Client: The target is tRNA pseudouridine synthase A from Gammaproteobacteria: MRWAACIEYDGSAYSGWQSQPHAPSVQDSLEAALSKVADEPIRTVCSGRTDSGVHAQGQIVHFDTGAERRDRSWLLGSNRWLADDIAPQWFVPVPETFHARFNAIARDYRYWIIDRDAPSALWRNRVWHAHKRLDDYAMQAAAQTLVGRHDFSAFRAAGCQAKSPVRQVHHVTVTRLGDWVRIDVRANAFLHHMVRNIAGTLAVVGRGEAAPAWVGELLDGRDRRRAGMTAPAAGLSLRRVHYPEDIQLPEPPLDDAGW

The starting design is an 83-residue minibinder: MSEFESIFSGLSDSELEELYAALMKIYKMLLKMLEELMGDDDDDDDSDGIVGGLTAEEVKELFNLVYKMMKVYREIKAAREAQ

Predicted structure:
Amino acid sequence: MRWAACIEYDGSAYSGWQSQPHAPSVQDSLEAALSKVADEPIRTVCSGRTDSGVHAQGQIVHFDTGAERRDRSWLLGSNRWLADDIAPQWFVPVPETFHARFNAIARDYRYWIIDRDAPSALWRNRVWHAHKRLDDYAMQAAAQTLVGRHDFSAFRAAGCQAKSPVRQVHHVTVTRLGDWVRIDVRANAFLHHMVRNIAGTLAVVGRGEAAPAWVGELLDGRDRRRAGMTAPAAGLSLRRVHYPEDIQLPEPPLDDAGW
Amino acid sequence: MSEFESIFSGLSDSELEELYAALMKIYKMLLKMLEELMGDDDDDDDSDGIVGGLTAEEVKELFNLVYKMMKVYREIKAAREAQ
């Protein structure tokens, strides 16, 4: 039987989603907990890997098992075996033809910046503390040039293995909430470090160090070395994964308190 | 689509089983093509790659179409078993 699950995690203590030799991963912790509930080895497939230190509100996985368990048994059982920083939010049975990665058509990421003078002790692992007040109107204007189908070579990591740098960005928004600047991005898929590189580049505009038009010039120039520094992982969360209408999964429990 | 419902509803139980077997073969072929086009590592989408004359986007569209066809099969199968 195949199951889909929604996984919330604080990535701070993990070297990313992906299982690796000699490093803690979200995948290893989740699979160990699921294997305890199943009383058999469980392997997971995620919709998209997250980097070291990156969070998720709504990572989607699938797994197969011969164990007969109710959704509540998976939910309560897996949370019992997991540390406080990884929490499955729901489990649903899905057809064997469901694929968490290959059926996905879009992902939402959210990036948080705090730009007051003092850092945040309470949110230190969930935000990037920018040491200068950012012009969010300039950042929002710059962000609109990223919407659409483009070559995003200026925003990919040097080690990025993707065969094509072309992505479809559906929308980008920059929102001011007091001392907080929030960047929301939806795209069909993302290149390695892409959202963090966008956030870093928009912050250059936000500091007044470049005009909004500069972001369009970066897209056309396709040179990562001319763009802003990669923003810290701590500010980034995978918020939601989208599937075609024929695939109906529960919503992730998104916190309307601003997160 | 309702077109799939109309066509599949007209099949006998044995014809419906043959359809399921064919759809599963197509699903497995498309899955293998996606694994080849998109890789095992953190590659998301390769819109320029080609396997069998199809792009990654075209294979993903077919993959989701097969899912939809399999959904219609399961709905018809469940309806016949409820009678």
């Amino acid at each position: 039987m195949r199951w889909a699950a929604c996984i919330e995690y604080d990535g701070s203590a993990y070297s990313g989603w992906q299982s690796q030799p000699h490093a803690p991963s979200v995948q290893d912790s989740l699979e160990a907990a699921l294997s305890k509930v199943a009383d058999e080895p469980i392997r997971t497939v995620c919709s998209g890997r997250t980097d070291s230190g990156v969070h998720a509100q709504g990572q989607i996985v699938h797994f197969d098992t011969g164990a007969e368990r109710r959704d509540r048994s998976w939910l309560l059982g897996s949370n019992r075996w997991l540390a406080d920083d990884i929490a499955p939010q729901w489990f649903v049975p899905v057809p064997e033809t469901f694929h968490a990665r290959f059926n996905a058509i879009a992902r939402d990421y959210r990036y948080w910046i705090i730009d007051r003078d003092a850092p945040s002790a309470l949110w230190r692992n969930r935000v990037w503390h920018a040491h200068k007040r950012l012009d969010d109107y300039a950042m929002q204007a710059a962000a609109q040039t990223l919407v659409g189908r483009h070559d995003f070579s200026a925003f990919r990591a040097a080690g990025c293995q993707a065969k094509s740098p072309v992505r479809q960005v559906h929308h980008v928004t920059v929102t001011r909430l007091g001392d907080w600047v929030r960047i929301d991005v939806r795209a069909n898929a993302f290149l390695h470090h892409m959202v963090r590189n966008i956030a870093g580049t928009l912050a250059v505009v936000g500091r007044g160090e470049a005009a909004p038009a500069w972001v369009g010039e970066l897209l056309d120039g396709r040179d990562r070395r001319r763009a802003g520094m990669t923003a810290p992982a701590a500010g980034l969360s995978l918020r939601r994964v989208h599937y075609p209408e024929d695939i109906q999964l529960p919503e992730p429990p998104l916190d309307d308190a601003g997160w | 689509m309702s077109e799939f419902e109309s066509i599949f509803s007209g099949l006998s139980d044995s014809e419906l089983e043959e359809l399921y077997a064919a759809l599963m073969k197509i699903y497995k072929m498309l899955l293998k093509m996606l694994e080849e086009l998109m890789g095992d590592d953190d590659d998301d989408d390769d819109s320029d790659g080609i396997v069998g004359g199809l792009t990654a986007e075209e294979v993903k569209e077919l993959f989701n179409l097969v899912y939809k066809m399999m959904k219609v099969y399961r709905e018809i199968k469940a309806a016949r078993e409820a009678q």

How does it sit?

Consultant: Every structure and outcome here comes from computation rather than laboratory measurement. The binder's second and third helices lie against the target loop from P95 to A104, with binder L31, L34, E35, M38 and F63 gathered around target F102. The third helix also meets target P244, D246 and I247. Between these helices, an acidic binder loop runs past target R49 and R101.

Client: What does Y27H/G49E/N64Y do?

Consultant: In the binder's helices, Y27 rests on target T97, while N64 hydrogen-bonds to target N103 and touches P244. The binder's loop residue G49 has no stable partner. Computed binding goes up, making this the parent, the design that further mutations build on. H27 keeps the old contact, E49 forms a salt bridge with target K163, and Y64 lies against target P244, D246 and I247, hydrogen-bonding to D246. Either new interaction could help, but the step doesn't separate the mutations.

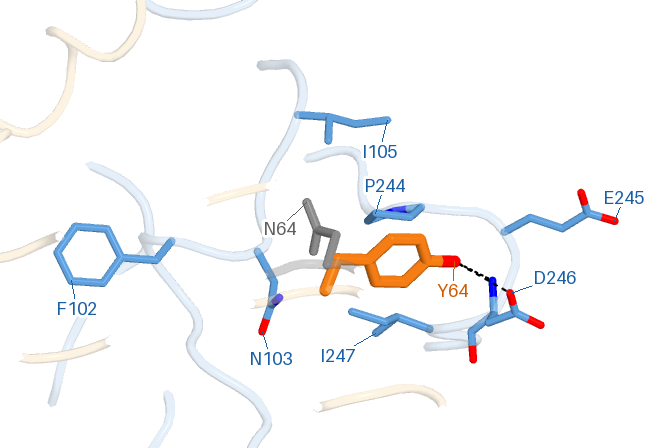
N64Y near target N103, P244, D246 and I247, with the old side chain gray, the new one orange and target residues blue. In every panel, a dashed line is a polar contact in that particular model; the discussion ignores those that don't recur across predictions.

Client: And D44G, in the loop?

Consultant: D44 hydrogen-bonds to the backbone of target K163 and S164. The mutation is expected to enhance affinity, and it is kept. G44 only grazes target R167 and A189, and binder L37 and M38 lose backbone hydrogen bonds, so contacts don't explain the gain. Glycine may let the loop settle more comfortably.

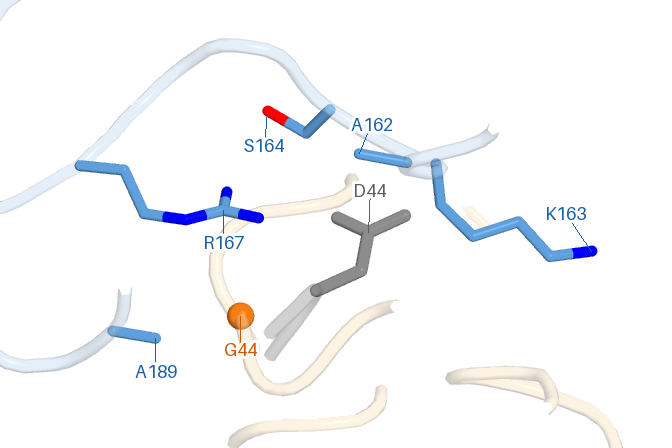
D44G beside target K163, S164, R167 and A189.

Client: What about nearby D46L?

Consultant: D46 touches target V166, makes a salt bridge with R149 and hydrogen-bonds to N188. Leucine comes out ahead in the prediction and joins the parent. It lies across target strand residues R149, V166, R167 and Q168. Even charged side chains have nonpolar stems, and these, with the valine, probably offer leucine a suitable surface.

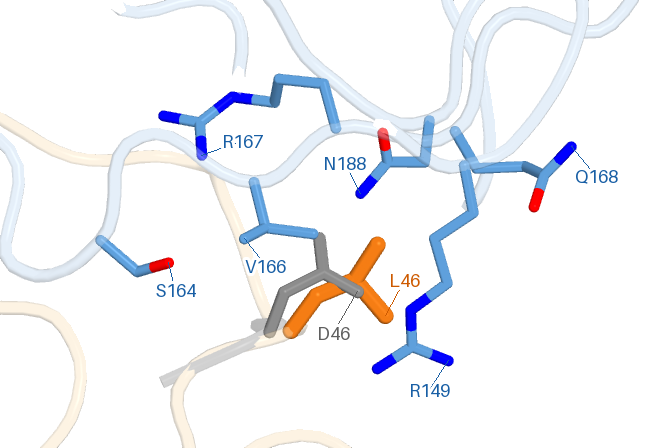
D46L among target R149, V166, R167, Q168 and N188.

Client: How does L34S/E49W/F63S fare?

Consultant: Binder L34 and F63 both touch target F102, with F63 also against target H99 and N103, while binder E49 pairs with target K163. The variant ranks far worse and is set aside; no reliable bound arrangement emerges. Small polar serines probably strip the nonpolar cover from target F102, though removing the loop's glutamate may also matter.

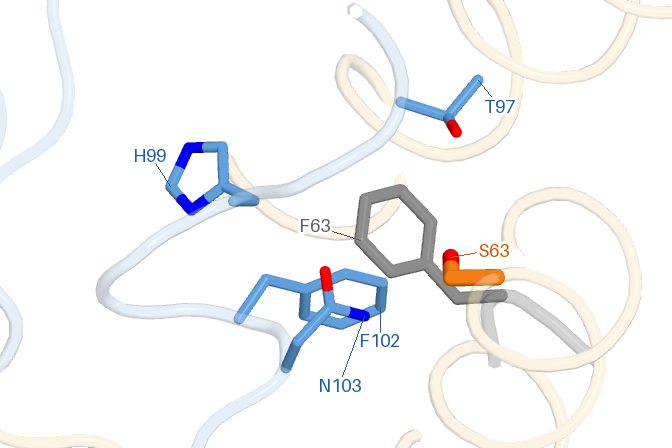
F63S with target T97, H99, F102 and N103.

Client: How does L46A compare with the parent?

Consultant: L46 lies across target R149, V166, R167 and Q168. The alanine version ranks worse, so the parent keeps L46. A46 reaches only target V166, suggesting that leucine contributes through the reach of its larger side chain.

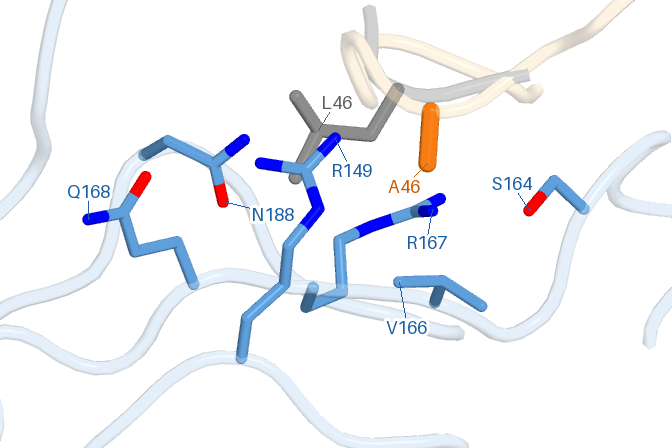
L46A facing target R149, V166, R167 and Q168.

Client: What happens with D42I?

Consultant: This loop aspartate forms a salt bridge with target R167, touches A162, and makes backbone-mediated hydrogen bonds with R101 and K163. Computed binding drops sharply. I42 lies against target R49 and H192 instead, and binder D45 takes over the salt bridge. Losing a polar anchor seems to rearrange the loop.

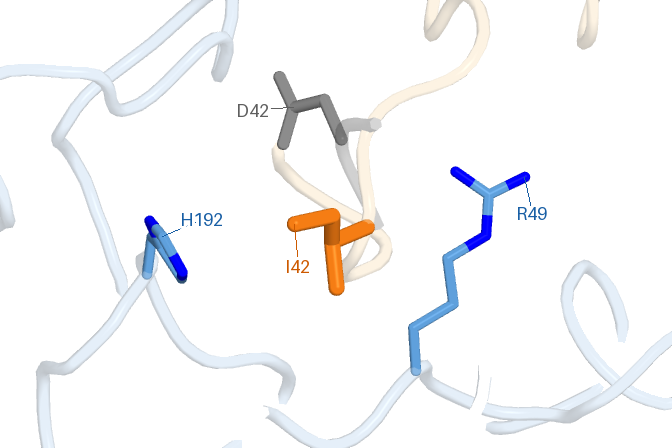
D42I near target R49 and H192, with the old binder superimposed on the new pose.

Client: And L37Q/D40L/L46I?

Consultant: Binder L37 brushes target K163, D40 skims target R49 and R101, and L46 covers the strand patch. This is expected to be a much weaker binder. Q37 and L40 remain marginal, I46 leaves the patch and just grazes target S164, and binder D43 and E49 lose their salt bridges. Isoleucine branches closer to the backbone and may fit poorly, but its share is unclear.

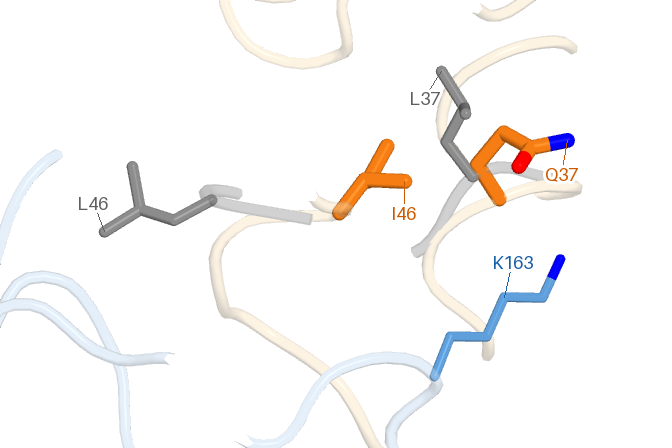
L46I and L37Q with target K163, the old binder overlaid on the new pose.

Client: What of E36L/L46T/E49D?

Consultant: Binder E36 and E49 hold target K163 by a backbone hydrogen bond and a salt bridge respectively, while L46 sits on the strands. The combination comes out behind in the prediction. L36 keeps the backbone bond, and T46 hydrogen-bonds to target R149 and V166 but covers less of the patch. D49 loses the salt bridge. Shorter reach at both loop positions is a plausible cause.

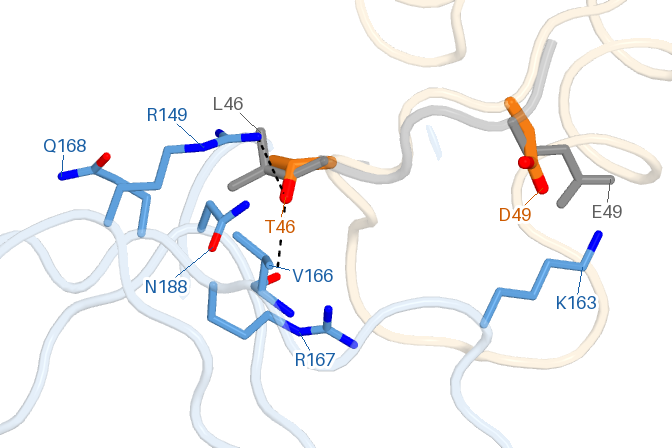
L46T and E49D near target R149, K163 and V166.

Client: How about G39E/D40M/F63Y?

Consultant: The G39 backbone hydrogen-bonds to target R101, binder D40 is peripheral, and F63 rests on target H99, F102 and N103. The step is expected to reduce affinity greatly. Y63 keeps those partners and M40 meets target K163, but E39 has no lasting contact, and binder E36 and D42 lose their bonds to that lysine. The loop may need glycine's flexibility, although that mutation isn't isolated.

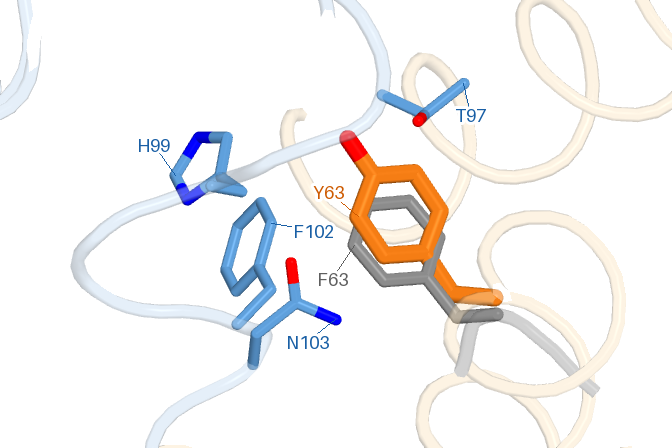
F63Y beside target H99, F102 and N103.

Client: What does D42E do?

Consultant: D42 ties together target R101, A162, K163 and R167. With glutamate, computed binding goes down. E42 makes only glancing contacts, without the salt bridge or hydrogen bonds. The charge is unchanged, so the site apparently depends on aspartate's shorter length too.

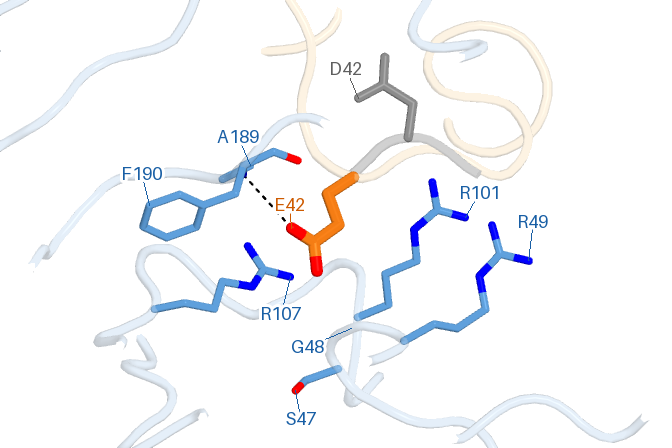
D42E among target G48, R49, R101, A189 and F190.

Client: And K71N, in the third helix?

Consultant: K71 hydrogen-bonds to the backbone of target D246. The variant ranks about the same, and the parent stays. N71 scarcely reaches target P95 and D246, while binder Y67 picks up target T97. The lysine's bond probably adds little.

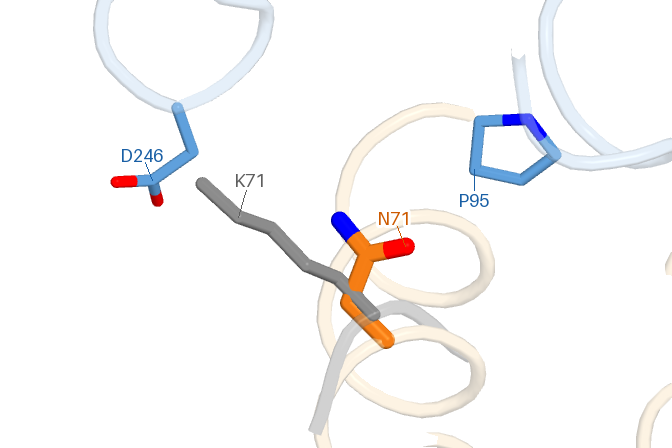
K71N with target P95 and D246.

Client: What about M38E?

Consultant: M38 ends the second helix, against target F102. The mutant falls far behind in the prediction. E38 still touches the ring, but binder D42, D45 and K60 lose hydrogen bonds, while G44 gains one. Placing a charge against an aromatic face probably costs hydration and unsettles the adjoining loop.

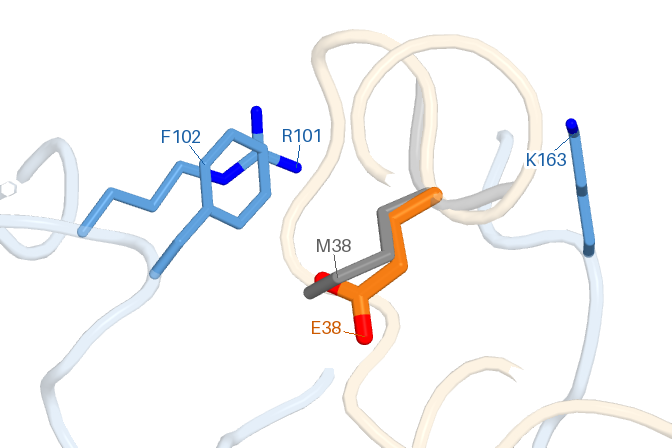
M38E near target R101, F102 and K163.

Client: How does R74P fare?

Consultant: R74, late in the third helix, touches target P95 and forms a salt bridge with E96. Computed binding is essentially unchanged, and the mutation isn't kept. P74 has no consistent target contact. Proline often disrupts helices, so its tolerance suggests that this edge of the interface carries little load.

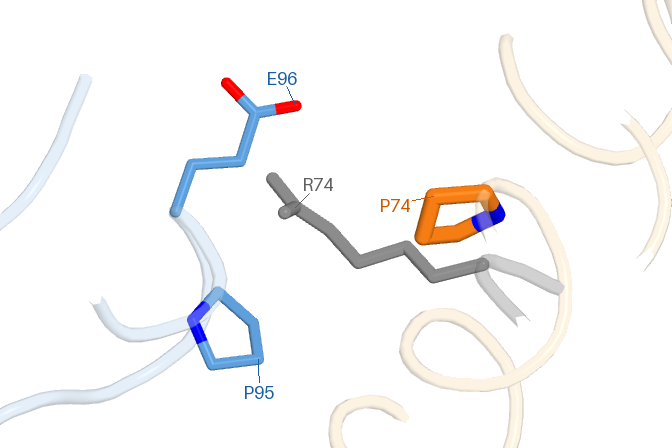
R74P beside target P95 and E96.

Client: And L34F/Y67G/K68A?

Consultant: L34 contacts target F102, Y67 sits on target P95, F98 and I247, and K68 meets target D246. The design ranks far worse, with no trustworthy placement from which to read contacts. Glycine removes a broad ring and may loosen the helix, while phenylalanine could crowd its neighbors, but neither can be singled out.

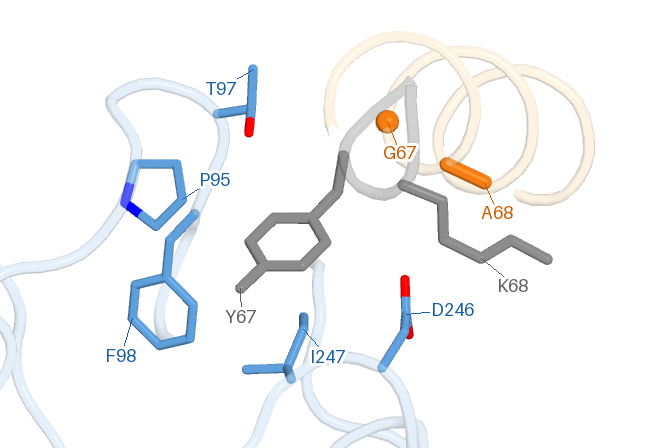
Y67G and K68A with target P95, F98, D246 and I247.

Client: What happens with E35L/D42R/R74E?

Consultant: E35 lies on target F102, D42 pairs with target R167, and R74 contacts target P95 and E96. A much weaker binder is expected. L35 retains its contact, and E74 keeps only target P95. R42 shifts to target R49 and H192, forming a salt bridge with target D51. The loop's contacts change much as with D42I, making loss of the aspartate a likely contributor.

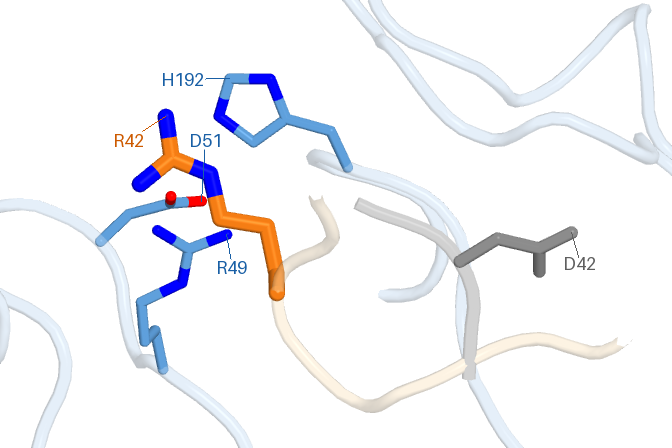
D42R near target R49, D51 and H192, with the old binder superimposed on the new pose.

Client: What about Y67M alone?

Consultant: Y67 spans target P95, F98 and I247. Computed binding goes down steeply. M67 retains only target I247, and some distant contacts also disappear. The broad ring seems to bridge two target loops in a way that slender methionine cannot.

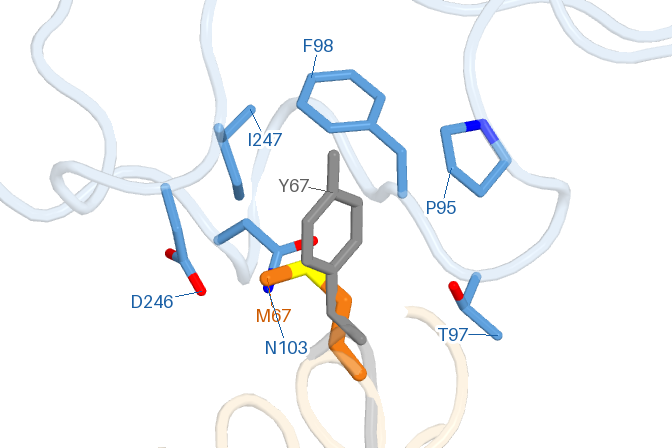
Y67M among target P95, F98, D246 and I247.

Client: And L37V?

Consultant: L37, near the second helix's end, only brushes target K163. Valine is expected to reduce affinity. Its backbone gains a hydrogen bond to that lysine, and binder D43 and D45 find new salt bridges, but D42, D45 and L46 each lose an existing contact. Valine's poorer fit in helices may shift the loop.

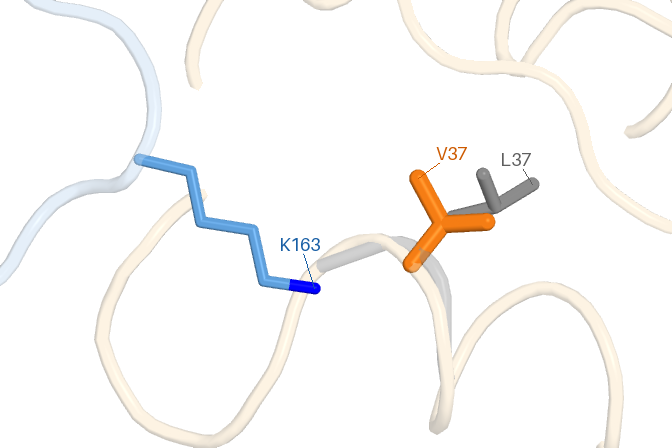
L37V next to target K163.

Client: Which design is best overall?

Consultant: The one carrying Y27H/D44G/D46L/G49E/N64Y ranks far better than the start and has a confidently predicted interface. Its sequence is: MSEFESIFSGLSDSELEELYAALMKIHKMLLKMLEELMGDDDDGDLSDEIVGGLTAEEVKELFYLVYKMMKVYREIKAAREAQ

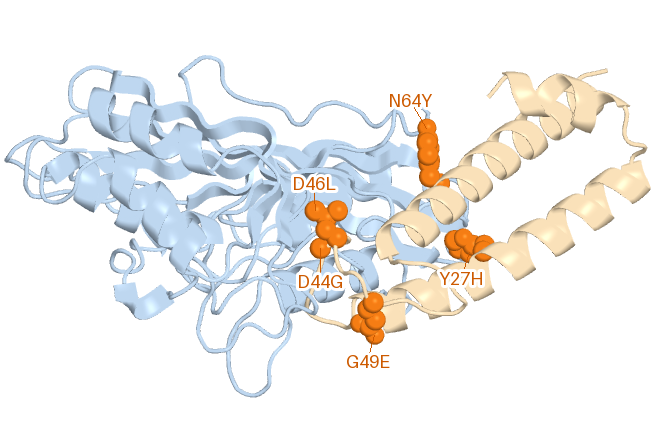
The whole final complex, with the target pale blue, the binder pale orange and side chains that differ from the start as orange spheres.

Client: So what does this target want from a binder?

Consultant: The predictions favor nonpolar helix residues around target F102, most clearly binder M38, with L34 and F63 supported only by combined mutations. They favor an aromatic ring at binder position 67, bridging target P95, F98 and I247. Binder Y64 and E49 add contacts to target D246 and K163 respectively, though their separate value is unknown.

In the binder's loop, the preference is for aspartate at 42, glycine at 44 and leucine at 46, so acidity alone isn't enough despite the target's basic surface. Binder positions 71 and 74 appear tolerant. The predictions argue against an acid at 38, valine at 37, a shorter side chain at 46, losing the ring at 67, or replacing D42, even with glutamate.